Minibinder design against an Armatimonadota nucleotidyltransferase domain

The site on this nucleotidyltransferase domain-containing protein, from an Armatimonadota bacterium, mixes greasy and charged chemistry. Valines and a leucine lie among arginines and acidic residues, on a helix and the strand and loops beside it. A binder has to cover the nonpolar surface without stranding a charge away from water or a partner. All structures and outcomes here come from computer prediction, and none is a laboratory measurement.

Target sequence: MCDETLQRAKRIITEEVEKAGCRVVKVILFGSRARGDARADSDWDFLVVVDHDIPPAVRREILGETSVHLVRHGIVADILIHSLSVMAAHQDDVGHIAYYALKEGAEV

Starting binder, 93 residues: QKEPKLTRRLKIKAMKQIAKIFADPEVKSSTAEAFIKKFKNLSGTDFDEAAARKAFKEILGVDADQALSKENFAKFLKNVEKLIDILYPDEAQ

A model of the two together, with the target as the first chain:
Amino acid sequence: MCDETLQRAKRIITEEVEKAGCRVVKVILFGSRARGDARADSDWDFLVVVDHDIPPAVRREILGETSVHLVRHGIVADILIHSLSVMAAHQDDVGHIAYYALKEGAEV
Amino acid sequence: QKEPKLTRRLKIKAMKQIAKIFADPEVKSSTAEAFIKKFKNLSGTDFDEAAARKAFKEILGVDADQALSKENFAKFLKNVEKLIDILYPDEAQ
């Protein structure tokens, strides 16, 4: 999937997370945009995998800043941030969104 | 560099997204002031900060220095279309 909007969203997400002192391991696009059934007005769904756990207050600040920057470029996205250890702990948990992102998503 | 103007629909979507982020039960609730400031950053120069504080008091029942409750976020979401017209008056019909 090669889309100017997708690449801009990935760049903004990566820059905000890394500015906060966290290392991005990968970005996974999931949901309707990853399945190929999105409409033009569909939201974007991203899961950001980071190398270490992020304190919840720091995560909220990263998400808030990232959302503001994305919207200024016309992009509304649902963003989840999880560490490698959280992904490993929940990769088989059908009640966890990480399970569906790993099963249906595409690394971008 | 001049940022593009946001449509009303996009602002509503963004306001809902920011409310969901700030309603995270794992994090100590922020003040209404901190929450309002995200909307100032969203659109830049057309935001009416004084009207926003007044609207939060009158519509949600919260002072600017008050921590937002789960009920406050729910009421915000129910009133987002009314609030956007107050927060961003240049885009009201």

At the start, the binder's first helix lies across target Leu63, Val71 and Val76. The loop after it meets target Pro56 and Arg60, and the second helix reaches target Glu61, Glu65 and Arg72. Each candidate mutates the best design so far and is compared with it.

The binder with Glu3→Pro + Asn41→Lys + Gly44→Asp is predicted to outbind the starting design. Pro3, near the N-terminus, still touches target Arg72 but gives up the glutamate's salt bridge, while Asp44, in the loop after the second helix, forms a new one to that arginine. Lys41 trades a backbone hydrogen bond to Arg72 for a salt bridge with target Glu65 and contact with Val68. The added charge pairing plausibly helps, though no mutation can be credited alone. All three are kept.

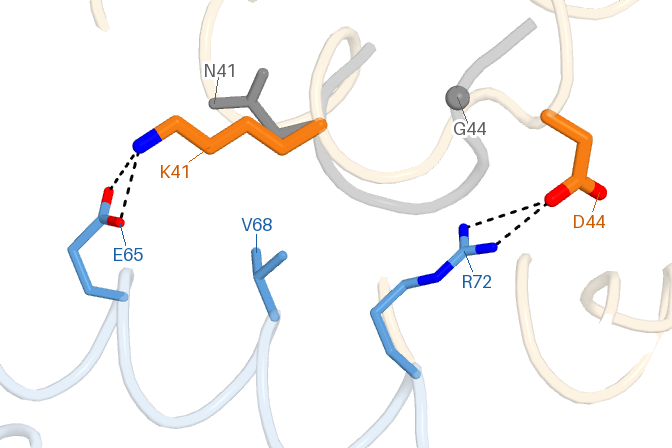
Asn41→Lys and Gly44→Asp near target Glu65, Val68 and Arg72, with old side chains gray, new ones orange and target residues blue. Here and below, any dashes link polar atoms that lie close in one sampled model; some don't hold up in repeat predictions, and the text doesn't count them.

Here Lys13→Phe + Asp44→Gln sharply lowers predicted binding. Phe13, in the first helix, keeps contact with target Val76 but cannot pair with Asp43 as the lysine does, and Gln44 only grazes target Arg72. Losing salt bridges at both positions is the likely cost, and the pair is dropped.

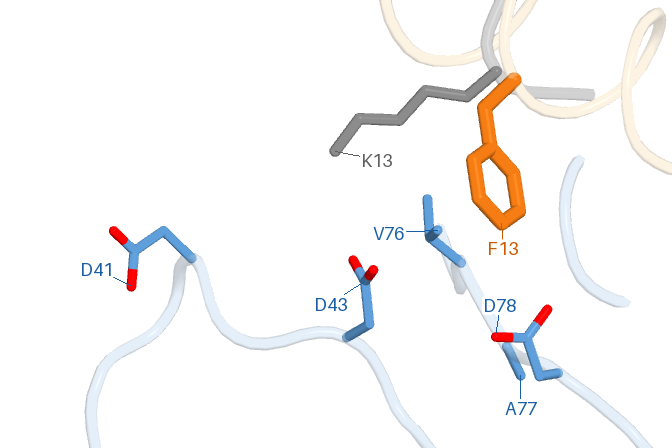
Lys13→Phe with target Asp41, Asp43, Val76, Ala77 and Asp78.

Predicted binding under Glu26→Asn is preserved. This loop position loses its salt bridge to target Arg59 and now just brushes Pro56. The bridge seems to be worth little, as is common for charge pairs exposed to water. Glu26 stays.

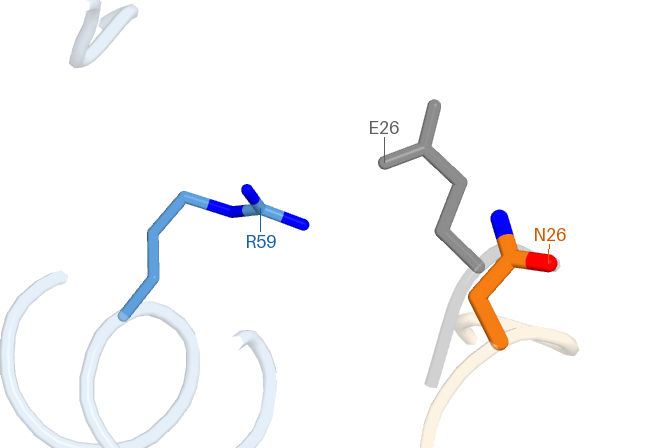
Glu26→Asn beside target Arg59.

The binder with Lys13→Glu + Lys41→Glu + Leu42→Val is expected to underperform the best design so far. The charge reversals remove salt bridges to target Asp43 and Glu65 and bring acids toward acidic surface. Val42 still meets target Val68, but the binder shifts, losing Ala14's contact with target Val71 and Gln17's hydrogen bond to the target backbone at Ala77. Charge mismatch may drive the shift. The set is discarded.

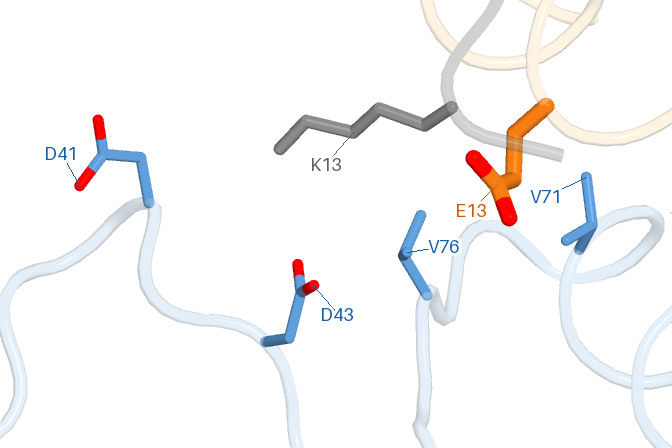
Lys13→Glu with target Asp41, Asp43, Val71 and Val76.

Pro4→Val + Asp44→Ser keeps modelled binding steady. Ser44 gives up the salt bridge to target Arg72. Val4, which unlike proline has a backbone NH, hydrogen-bonds main chain to main chain with that arginine and rests against target His73 and Gly74. Either gain and loss cancel, or the bridge matters little. Neither mutation is kept.

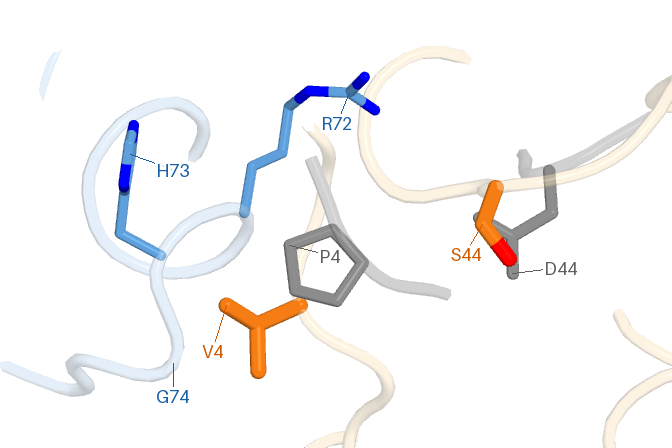
Pro4→Val and Asp44→Ser around target Arg72, His73 and Gly74.

Under Lys13→Asn + Lys20→Arg + Val27→Ile, predicted binding is severely impaired. Asn13 loses the salt bridge to target Asp43, and Arg20, further along the first helix, fails to keep the lysine's bridge to target Asp78. Ile27 touches target Pro56, Ala57 and Arg60 just as valine does, so suspicion falls mainly on the lost charge pairs. The set is dropped.

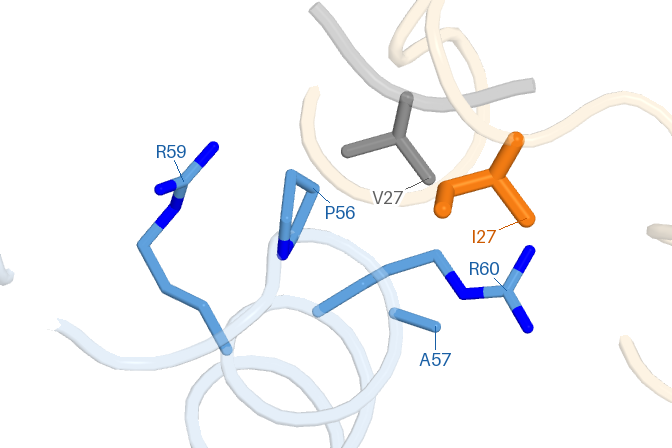
Val27→Ile against target Pro56, Ala57, Arg59 and Arg60.

The binder with Leu10→Asp + Ile18→Trp is predicted to fall far short of the best design so far. Both sit in the first helix. Asp10 puts a carboxylate against target Val76, which is probably costly to strip of water. Trp18, replacing an isoleucine that only skims target Val68, contacts it and hydrogen-bonds to Ser67, but binder Leu42 loses its hold on Val68, perhaps through crowding. Both are rejected.

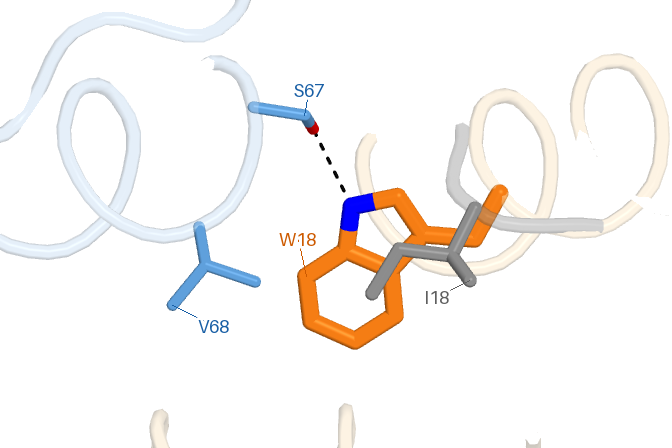
Ile18→Trp beside target Ser67 and Val68.

On its own, Ala14→Asp lowers computed binding steeply. The alanine's methyl group rests on target Val71, and with aspartate there the binder cannot be placed reliably. A larger, charged group probably cannot fit against this nonpolar spot. Ala14 stays.

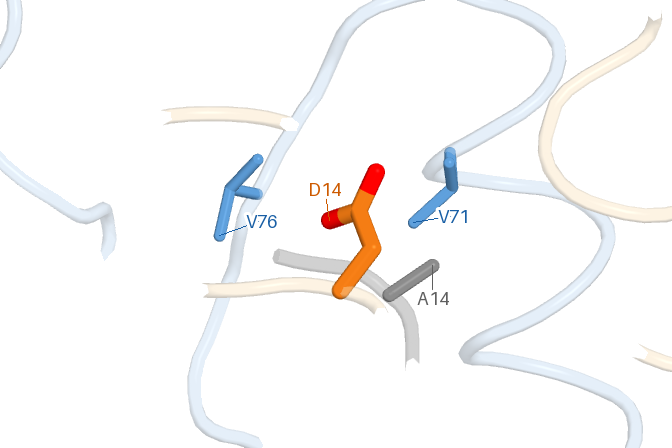
Ala14→Asp near target Val71 and Val76.

Predicted binding under Gln17→Trp is badly impaired. The glutamine hydrogen-bonds to the target strand at the Ala77 backbone and at Asp78. Tryptophan keeps the first bond, loses the second, and adds a bond to target Ser67 and contact with Asp78 and Ile79. The contacts do not explain so large a drop, though a slim amide may suit a strand edge better than a rigid ring. Gln17 stays.

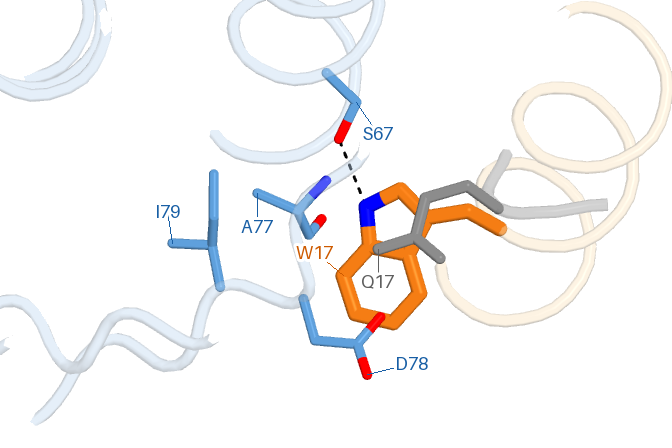
Gln17→Trp among target Ser67, Ala77, Asp78 and Ile79.

The binder with Pro4→Ile + Pro25→Tyr is predicted to outbind the best design so far. Ile4 adds main-chain pairing and close contact with target Arg72. Pro25 has no lasting contact, whereas Tyr25 spreads over target Pro56, Arg59, Arg60 and Leu63, where a flat ring can cover both nonpolar groups and arginine stems. Binder Ser29 and Ser30 gain hydrogen bonds to Arg60, while Asp24 and Glu26 lose their bridges to Arg59. The tyrosine looks like the larger contributor, but it is not tested alone. Both are carried forward.

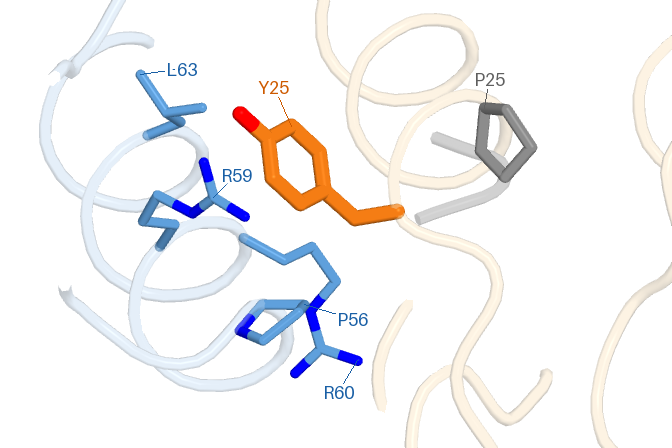
Pro25→Tyr with target Pro56, Arg59, Arg60 and Leu63, the old binder overlaid on the new pose.

Here Pro3→Leu + Ser29→Asp + Leu42→Ile lowers predicted binding. Leu3 still touches target Arg72, and Asp29 exchanges a backbone hydrogen bond to target Arg60 for a salt bridge. Ile42 reaches target Val71 as well as Val68 but loses its backbone bond to Arg72, and binder Ile4 and Leu6 also loosen there. A weaker grip on that arginine may outweigh the gains. The set is dropped.

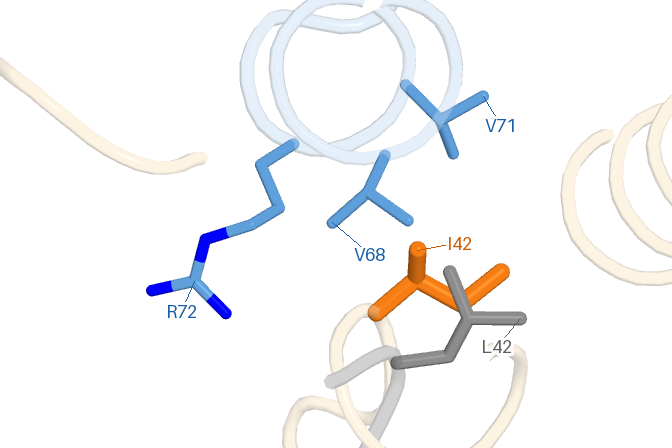
Leu42→Ile with target Val68, Val71 and Arg72.

Modelled binding under Ile21→Leu + Tyr25→Leu + Lys41→Arg is heavily impaired. Leu21, late in the first helix, keeps target Leu63 but loses Arg60, and Leu25 holds none of the tyrosine's contacts. Arg41 retains the bridge to target Glu65, though not the backbone bond to Arg72. Uncovering the patch around Arg60 is the likeliest cause, and none of the three is kept.

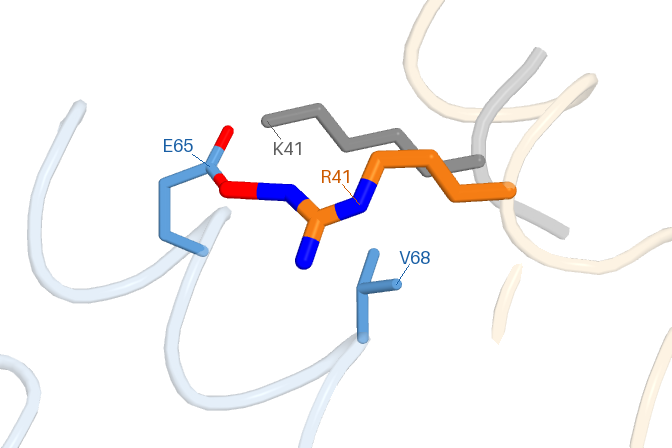
Lys41→Arg beside target Glu65 and Val68.

The binder with Lys38→Arg + Ser43→Asn is expected to underperform the best design so far by a wide margin. Lys38, in the second helix, bridges target Glu61 and Glu65, and Ser43 makes a backbone hydrogen bond to target Arg72. The mutant has no dependable docked arrangement, so contacts cannot show why such mild substitutions cost so much. Both are discarded.

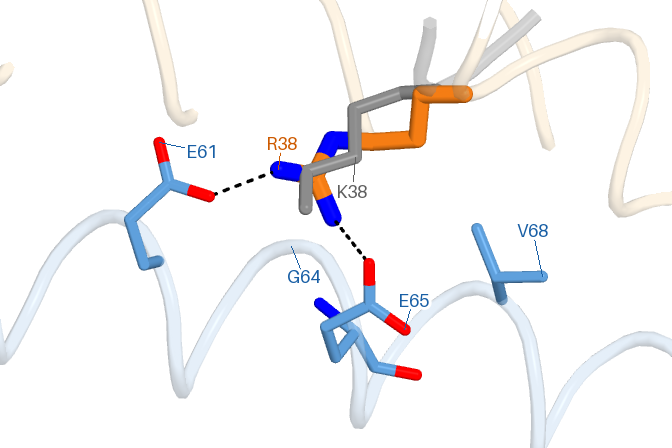
Lys38→Arg with target Glu61, Gly64, Glu65 and Val68.

Asp24→Lys raises predicted binding. The aspartate, at the end of the first helix, has no steady partner by this stage, and the lysine only brushes target Leu80. Direct contacts do not account for the gain, which might come from longer-range electrostatics or from lysine's better fit to a helix end. Lys24 is carried forward.

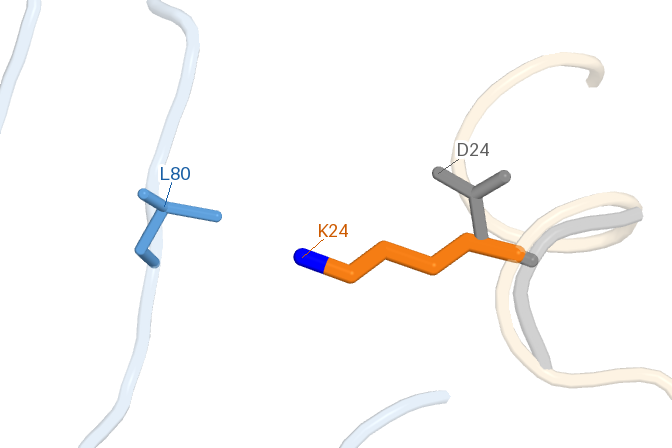
Asp24→Lys near target Leu80.

Computed binding under Tyr25→Met + Ser30→Asp + Ser43→Lys is strongly impaired. Met25 covers target Pro56, Arg59 and Arg60 but misses Leu63. Asp30 turns a hydrogen bond to Arg60 into a salt bridge, while Lys43 and binder Ile4 each lose a backbone bond to target Arg72. Erosion at both sites probably outweighs the new bridge. The set is rejected.

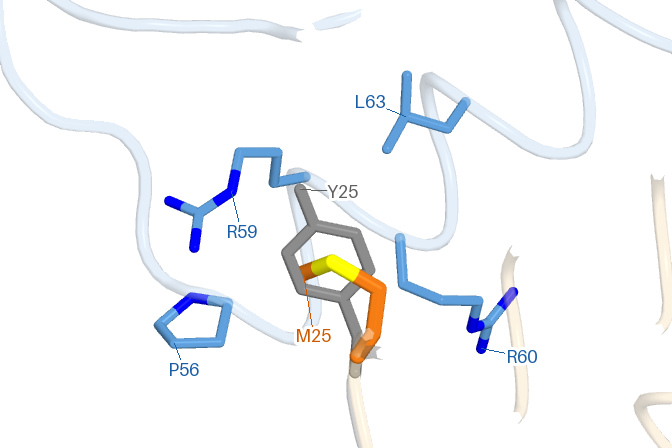
Tyr25→Met against target Pro56, Arg59, Arg60 and Leu63.

The binder with Lys38→His + Asp63→Glu is predicted to match the best design so far. His38 gives up the bridges to target Glu61 and Glu65, but hydrogen-bonds to Glu65 and stays against Gly64. Binder position 63 has no steady contact in either form. A polar partner for Glu65 thus appears sufficient at position 38. Neither mutation is kept.

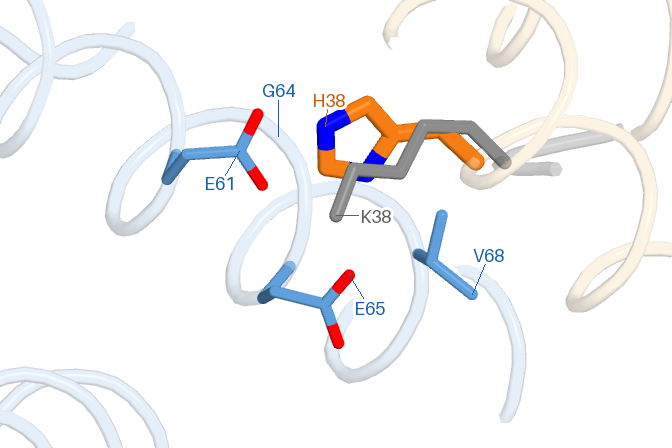
Lys38→His with target Glu61, Gly64, Glu65 and Val68.

Here Lys28→Pro greatly lowers predicted binding. The lysine has no steady target contact, yet with proline the complex cannot be modelled with confidence. Proline restricts the backbone and may distort the loop that presents binder Tyr25, Val27, Ser29 and Ser30. Lys28 stays.

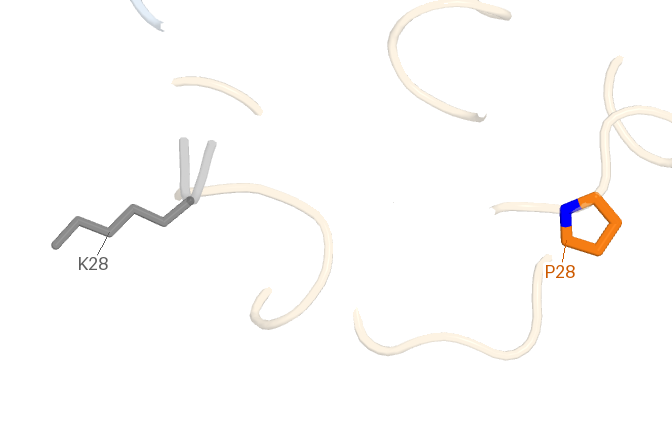
Lys28→Pro overlaid on the earlier design's pose, with no target residue close enough to draw.

Predicted binding under Ala14→Gly is preserved. Without the methyl group, contact with target Val71 becomes faint, while binder Ile18 settles on target Val68 and Lys20 pairs with Asp78. Given the aspartate result, staying small and uncharged seems to matter more than the methyl itself. Ala14 is retained.

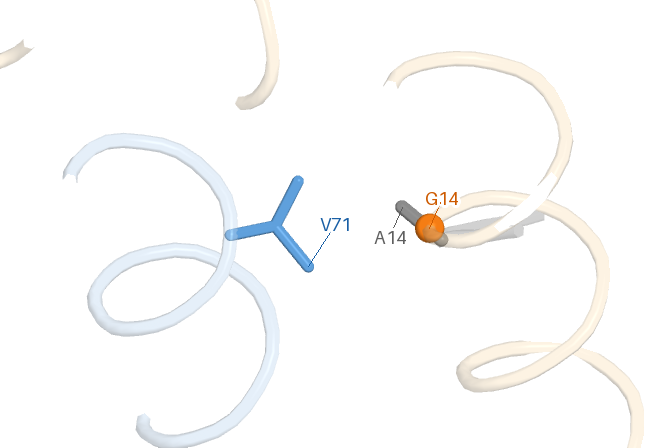
Ala14→Gly beside target Val71.

The binder with Glu26→Pro + Ser30→Ala is expected to match the best design so far. Position 26 has no lasting contact before or after, and evidently accepts proline better than position 28. Ala30 still touches target Arg60, so the serine's hydrogen bond appears dispensable. Neither is adopted.

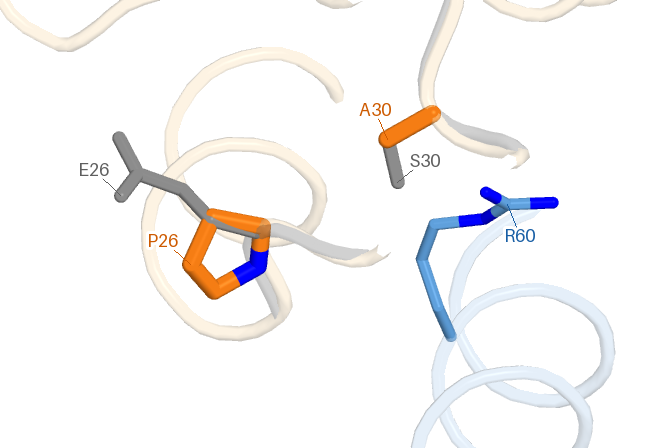
Ser30→Ala and Glu26→Pro with target Arg60.

The best design overall carries Glu3→Pro + Pro4→Ile + Asp24→Lys + Pro25→Tyr + Asn41→Lys + Gly44→Asp. It is predicted to bind far better than the start, with a confidently modelled interface.

Final sequence: QKPIKLTRRLKIKAMKQIAKIFAKYEVKSSTAEAFIKKFKKLSDTDFDEAAARKAFKEILGVDADQALSKENFAKFLKNVEKLIDILYPDEAQ

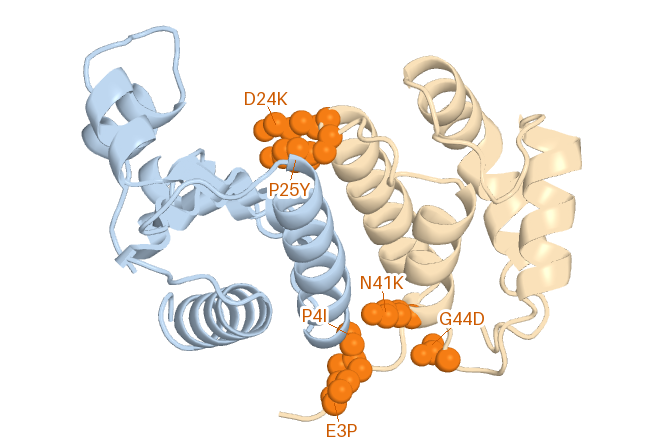
The whole final complex, with the target pale blue, the binder pale orange and side chains that differ from the start as orange spheres.

The predictions favor a binder that covers the target's nonpolar surface and holds both Arg60 and Arg72. Binder Leu6, Leu10 and a small, uncharged residue at 14 sit on target Val71, and Leu42 sits on Val68. Ile21 and an aromatic ring at 25 cover the patch around target Arg60 and Leu63. Target Arg72 is held largely through the binder's backbone at 4 and 41 to 43, with Asp44 adding a replaceable salt bridge. Around these, the predictions favor Gln17 against the target strand, lysines at 13 and 41 facing target Asp43 and Glu65, lysine or histidine at 38, and lysine over aspartate at 24. Positions 26 and 30 allow some freedom.

The clearest things to avoid, each predicted to be harmful alone, are aspartate at 14, tryptophan at 17 and proline at 28. Replacing Lys13, Tyr25 or Ser43, or putting an acid at 10, also accompanies weaker predicted binding, though only in combination with other mutations.